Target, an acetolactate synthase sequence from Gammaproteobacteria: MTNNKHNETPVAHLSLICTSNSILLERLLQIVRYRGFQVLNMSSNDLDNGDTEVNFLVKGQAKLTTLKKSLETLIDVQQCYLTDDKAKLATLLEMGFSSMNNPFIGNSAQQQAVG

Starting antibody Fv: VH: QVQLQQSGAELVKPGASVKLSCKASGYTFTYEEMYWVKQRPGQGLEWIGEIDPDDGDTNFNEKFKSKATLTVDKSSSTAYMQLSSLTSEDSAVYYCTRTGFKMYWGQGTLVTVSA VL: DIQMTQSPASLSVSVGETVTITCRASENVYRKFAWYQQKQGKSPQLLVYAARNLADGVPSRFSGSGSGTQYSLKINSLQSEDFGSYYCQHYYKGTRTFGGGTKLEIK

The site combined a strand surface, including I17, Q78, Q79, Y81 and L82, with a helix carrying K68, K69 and E72. K63, I75 and D84 lay in adjoining loops. Target residues are unprefixed, H: and L: mark the binder's heavy and light chains, and numbering is sequential along each chain.

All structures and effects came from a prediction model and may differ from real binding. Each round was compared with the template, the best design up to that point.

## Round 1

The replacements were H:Y31R and L:R31K. H:Y31 had rested against L64 and L82, while L:R31 hydrogen-bonded to T19 and formed a salt bridge with D51. With this pair, predicted affinity increased, and the variant became the template.

H:R31 kept both leucine contacts, presumably through its aliphatic stem. L:K31 retained the salt bridge and traded T19 for Q78. The pose also shifted, bringing L:Y49 against Y81, so neither replacement could be credited alone.

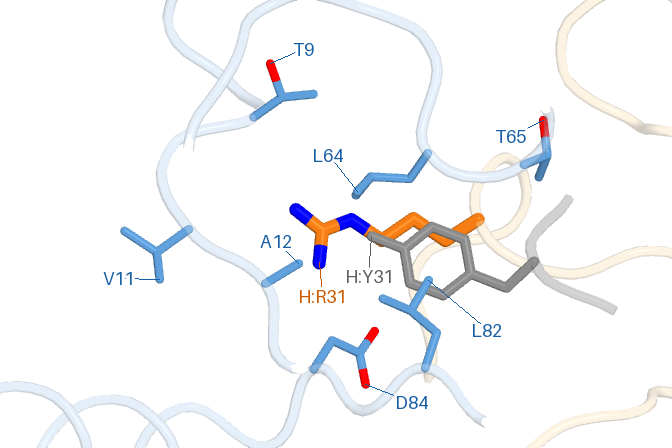
H:Y31R near V11, L64 and L82, with the old side chain in gray, the new one in orange and target residues in blue. Dashes in these pictures mark polar contacts in a single prediction; the text follows the consensus of the predictions, so the two can differ.

## Round 2

L:Y49E was paired with L:Y91W. The framework residue L:Y49 had lain against Q79 and Y81, and L:Y91 hydrogen-bonded to Q79 and the Q78 backbone. The modelled hold on the target loosened, and the template stayed.

L:E49 touched I17 and hydrogen-bonded to Y81, while L:W91 kept the backbone bond but lost the bond to Q79. A carboxylate beside I17 may have been costly to desolvate, though the bulkier tryptophan could also have been responsible.

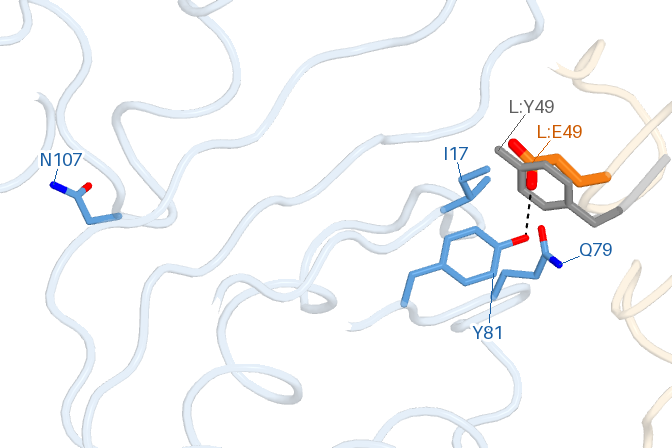
L:Y49E with I17, Q79 and Y81.

## Round 3

L:Y30I replaced a CDR-L1 tyrosine that sat against I75. The predicted consequence for complex formation was a large loss, and it was discarded.

The isoleucine still reached I75, but nearby L:K32 no longer did. Hydrophobicity alone was apparently insufficient, and a broad ring may have helped seat the loop.

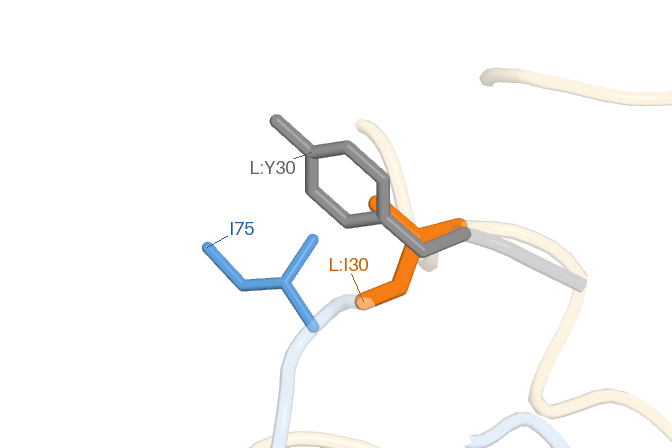
L:Y30I beside I75.

## Round 4

L:Y30W put tryptophan in place of the same tyrosine against I75. Its computed effect on binding was about neutral, so tyrosine stayed.

The indole preserved that contact, L:Y92 also met I75, and L:R52 gained a salt bridge with D51. Set beside the isoleucine result, this suggested a preference for an aromatic face, with no reward for extra size.

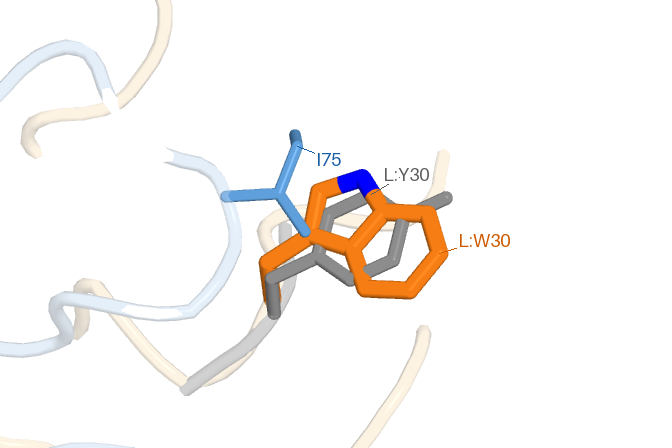
L:Y30W beside I75.

## Round 5

H:D55R came with H:T99G. H:D55 had formed a salt bridge with K63, and H:T99 only grazed K68. In the model, the pair seemed to hurt binding badly and was dropped.

The variant could not be placed reliably on the target. Arginine facing K63 would turn attraction into repulsion, and glycine might have loosened CDR-H3, but their contributions were not separated.

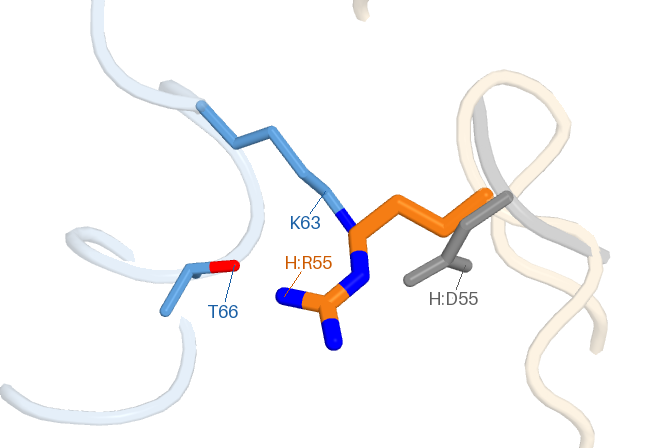
H:D55R near K63 and T66, with the variant laid onto the template's pose.

## Round 6

The replacements were H:E32Q and H:G100S. In the template, H:E32 had only fleeting contact with T65, K68 and L82, as did H:G100 with Y81. Affinity was predicted to rise, and both were carried forward.

Each new side chain hydrogen-bonded to the L82 backbone. H:E33 also gained a salt bridge with K68, H:T99 met Y81, and L:Y92 met I75. Glutamine and serine can donate hydrogen bonds where glutamate and glycine side chains cannot, which plausibly suited this exposed stretch of backbone.

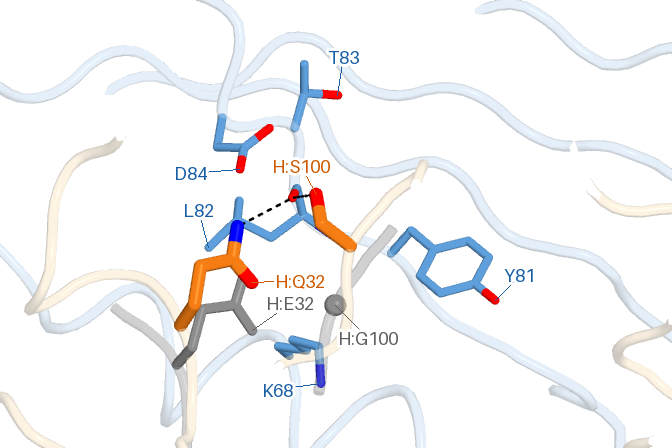
H:E32Q and H:G100S with K68, Y81, L82 and D84.

## Round 7

H:E33G was combined with L:Y30N. H:E33 had formed salt bridges with K68 and K69, and L:Y30 covered I75. The binder's predicted grip loosened sharply, and neither was kept.

No dependable pose emerged. The pair removed both an acid facing the helix lysines and the ring over I75, and either loss might have been enough.

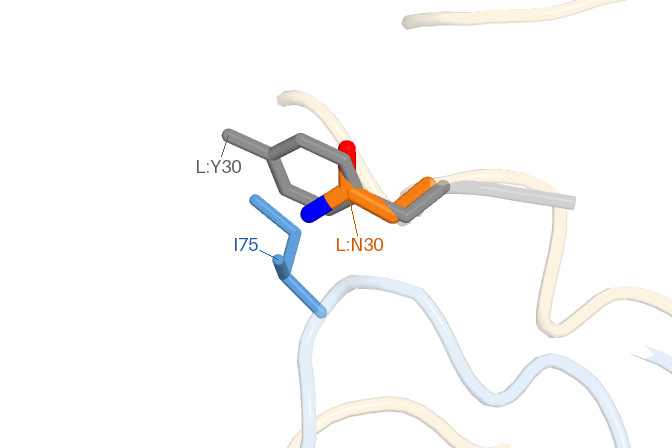
L:Y30N beside I75.

## Round 8

L:K32Y replaced a lysine that hydrogen-bonded to the backbone of E72, L74 and V77 and lay along I75 and Q78. The modelled result for complex formation was a large loss, leaving the template unchanged.

The binder adopted a different pose, with the tyrosine bonding to S15, E53 and Q79 and touching I17, Y81 and P103. Lysine's ammonium group had probably anchored the original pose among backbone carbonyls at the helix end, an arrangement tyrosine could not reproduce.

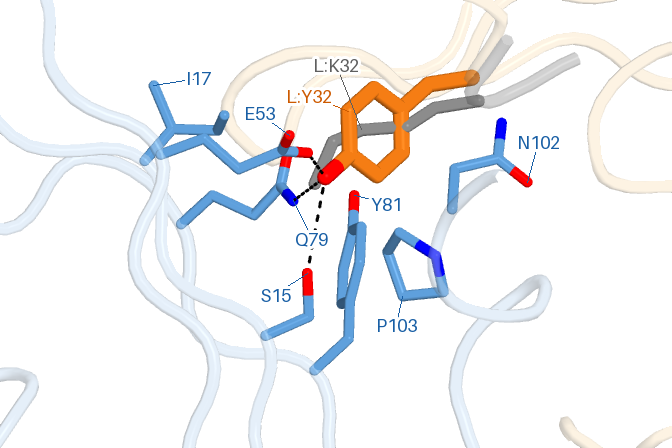
L:K32Y with S15, I17, E53, Q79 and Y81, with the old binder laid onto the new pose.

## Round 9

L:Y30K and L:K32I changed both the ring against I75 and the lysine bonded to the E72, L74 and V77 backbone. The predicted effect on binding was strongly negative, and the pair was dropped.

The model found no trustworthy placement. Isoleucine cannot donate side-chain hydrogen bonds, and a lysine at position 30 evidently did not compensate.

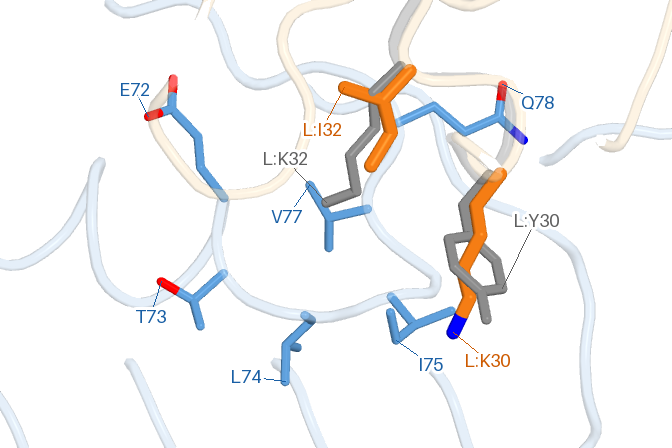
L:K32I and L:Y30K near E72, L74, I75 and V77, with the variant laid onto the template's pose.

## Round 10

H:D55E accompanied L:K32Y. H:D55 had paired with K63, and L:K32 held the backbone around L74. The combination appeared to damage modelled binding severely and was set aside.

The pose again changed, with L:Y32 bonding to S15 and E53 and H:E55 merely brushing K69. Since L:K32Y had behaved similarly alone, little could be learned about the longer acid.

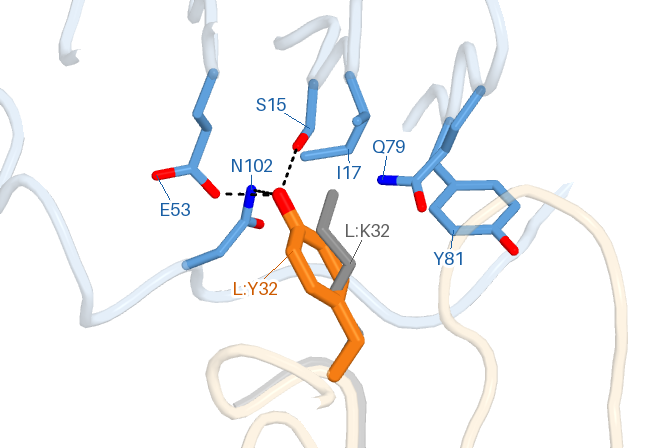
L:K32Y with S15, I17, E53, Q79 and Y81, with the old binder laid onto the new pose.

## Round 11

The replacements were H:Y27N and L:K31D. H:Y27 had scarcely reached D84, while L:K31 formed a salt bridge with D51 and touched Q78. Expected affinity fell steeply, and the template stood.

The binding geometry became uncertain. Aspartate would repel D51, which both arginine and lysine had complemented. Losing H:Y27 might also have disturbed the shape of CDR-H1.

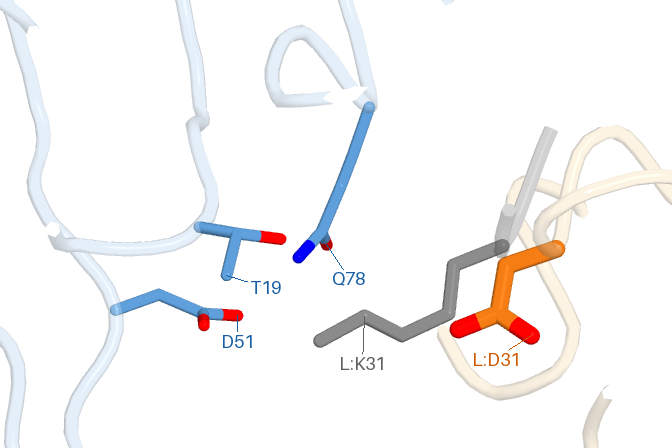
L:K31D with T19, D51 and Q78.

## Round 12

H:E33Y was paired with H:S100L. The glutamate had bridged K68 and K69, and the serine bonded to the L82 backbone. With these, the computed hold became far weaker, and both were discarded.

No pose could be assigned with confidence. Both replacements put bulk where a charged or polar partner had been, so crowding and lost bonds were each plausible causes.

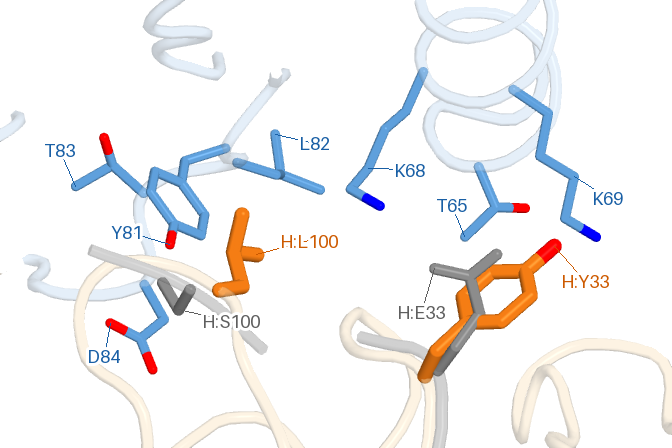
H:E33Y and H:S100L near K68, K69, Y81 and L82, with the variant laid onto the template's pose.

## Round 13

H:R31Y restored the starting tyrosine, alongside H:E33L. H:R31 had leaned on L64, and H:E33 paired with K68 and K69. Complex formation was predicted to suffer greatly, so the template stayed.

H:Y31 still touched L64, but H:L33 found no stable partner. The pose shifted, separating H:T99 from Y81 and H:F101 from H13 and S15. The missing salt bridges were the likelier cause, although the reversion may have contributed.

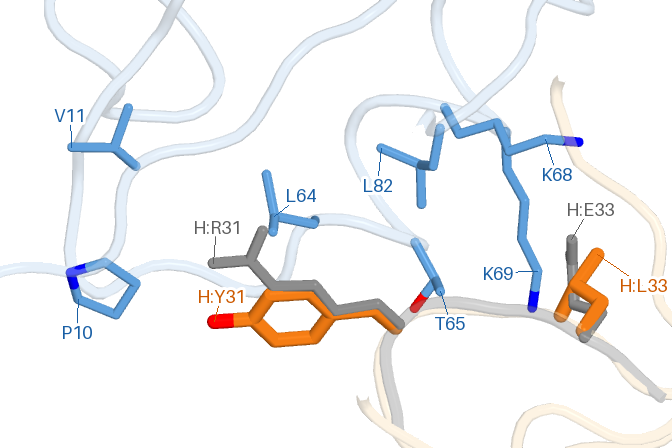
H:R31Y and H:E33L with L64, T65, K68 and K69.

## Round 14

H:R31T and L:Y30D replaced the residues resting on L64 and I75, respectively. Their modelled effect on binding was heavily negative, and neither was retained.

H:T31 hydrogen-bonded to D84 instead of touching L64. L:D30 remained against I75, but L:K32 lost that contact and its bonds to the E72 and L74 backbone. This fitted the idea that a ring at L:30 supported the lysine, without excluding a cost from the threonine.

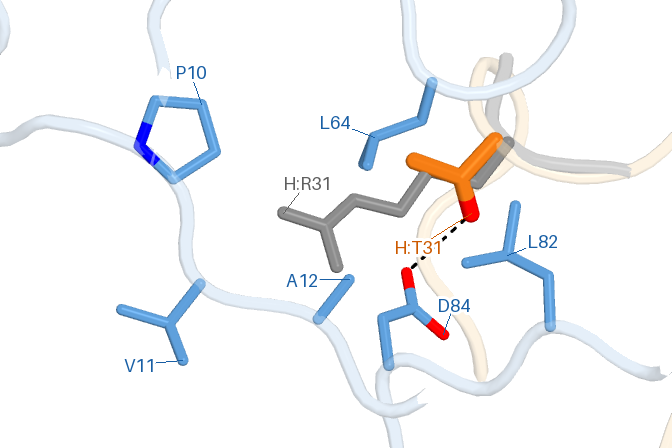
H:R31T near V11, L64, L82 and D84.

## Round 15

H:D54Q replaced a CDR-H2 aspartate that was only just within reach of K63. It seemed to make little difference to predicted binding, and aspartate stayed.

Glutamine settled against K63 and L:R52 paired with D51, while H:T99 left Y81 and L:N53 left I17. The charge at H:54 appeared dispensable, perhaps because H:D55 already matched K63.

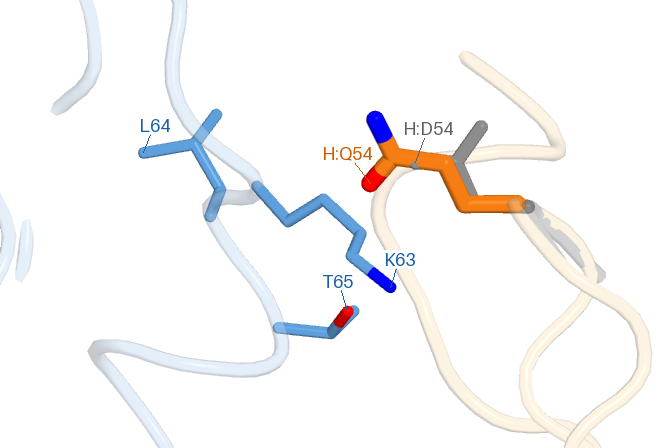
H:D54Q with K63, L64 and T65.

## Round 16

L:K32I was tried alone, replacing the lysine bonded to the backbone of E72, L74 and V77. Predicted affinity dropped sharply, and lysine was kept.

The model could not settle on a reliable complex, even with L:Y30 intact. Like tyrosine, isoleucine lacked the charged tip that seemed to secure this loop.

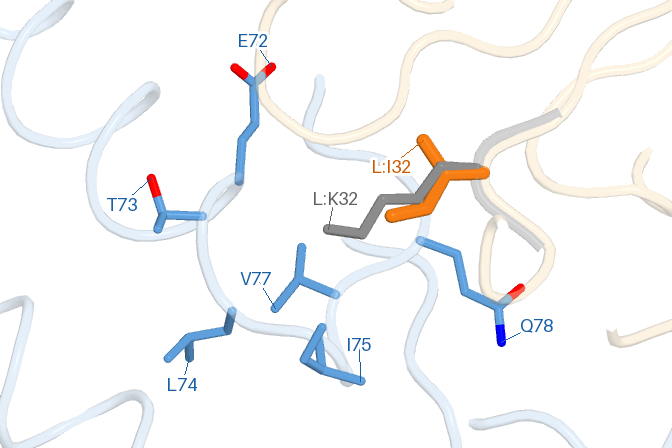
L:K32I near E72, L74, I75, V77 and Q78, with the variant laid onto the template's pose.

## Round 17

H:E33D came with L:Y49W. H:E33 had engaged K68 and K69, and L:Y49 lay across I17, Q79 and Y81. The modelled hold slackened greatly, and the pair was dropped.

Aspartate kept the salt bridge with K69 but lost K68, and tryptophan lost Y81. Contacts with L64 and H13 also disappeared. The shorter acid may have lacked reach, or the larger ring may have fitted the strand surface poorly.

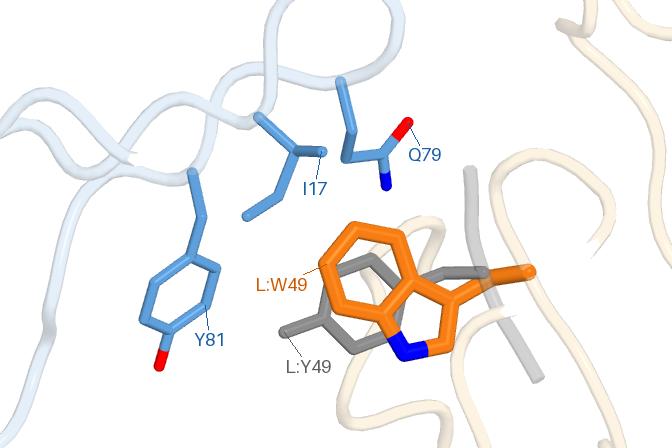
L:Y49W with I17, Q79 and Y81.

## Round 18

L:Y91Q replaced a CDR-L3 tyrosine that lay against Q79 and hydrogen-bonded to it and to the Q78 backbone. The predicted consequence for complex formation was a gain, and the variant became the template.

Glutamine made only glancing contact with Q79, so the contacts did not explain the improvement. A smaller side chain may have let its neighbours settle more comfortably.

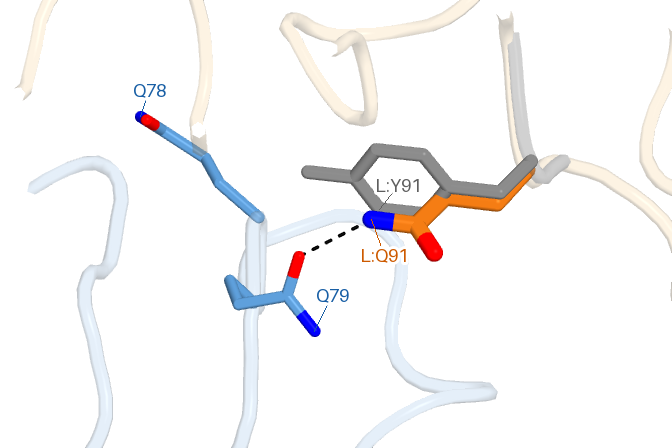
L:Y91Q with Q78 and Q79.

## Final design

The best design overall: VH: QVQLQQSGAELVKPGASVKLSCKASGYTFTRQEMYWVKQRPGQGLEWIGEIDPDDGDTNFNEKFKSKATLTVDKSSSTAYMQLSSLTSEDSAVYYCTRTSFKMYWGQGTLVTVSA VL: DIQMTQSPASLSVSVGETVTITCRASENVYKKFAWYQQKQGKSPQLLVYAARNLADGVPSRFSGSGSGTQYSLKINSLQSEDFGSYYCQHQYKGTRTFGGGTKLEIK

It carried H:Y31R, H:E32Q, H:G100S, L:R31K and L:Y91Q. Its interface was modelled with confidence, and its predicted binding was far better than that of the starting Fv.

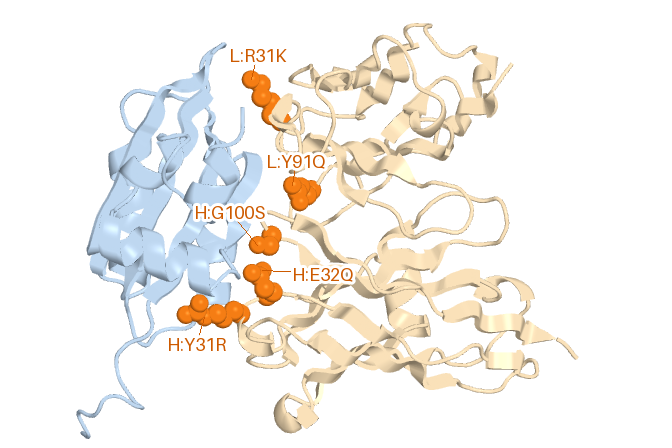
The final complex, with the target in pale blue, the binder in pale orange and side chains that differ from the start as orange spheres.

## What the target wanted

The predictions most clearly favored lysine at L:32, bonding to the backbone of E72, L74 and V77, and an aromatic ring at L:30 against I75. Tyrosine or isoleucine at L:32 and isoleucine at L:30 were each very costly alone.

They also favored complementary charges: H:E33, H:D52 and H:D55 facing K63, K68 and K69, L:K31 facing D51, and H:R98 facing D84. Every variant that altered H:E33 or reversed the charge at H:55 or L:31 fared far worse, though each contained a second replacement. H:D52 and H:R98 were never varied.

On the strands, the favored design placed L:Y49 and H:F101 around Y81, a long side chain at H:31 against L64, and glutamine at H:32 bonding to the L82 backbone. Serine at H:100 arrived with that glutamine, but its own bond was not evident in the final model. H:54 tolerated a neutral amide, and L:91 did better as glutamine despite making less contact. Overall, the predictions favored preserving the lysine anchor, its neighbouring ring and the charge pairing, and avoiding their exchange for hydrophobic bulk.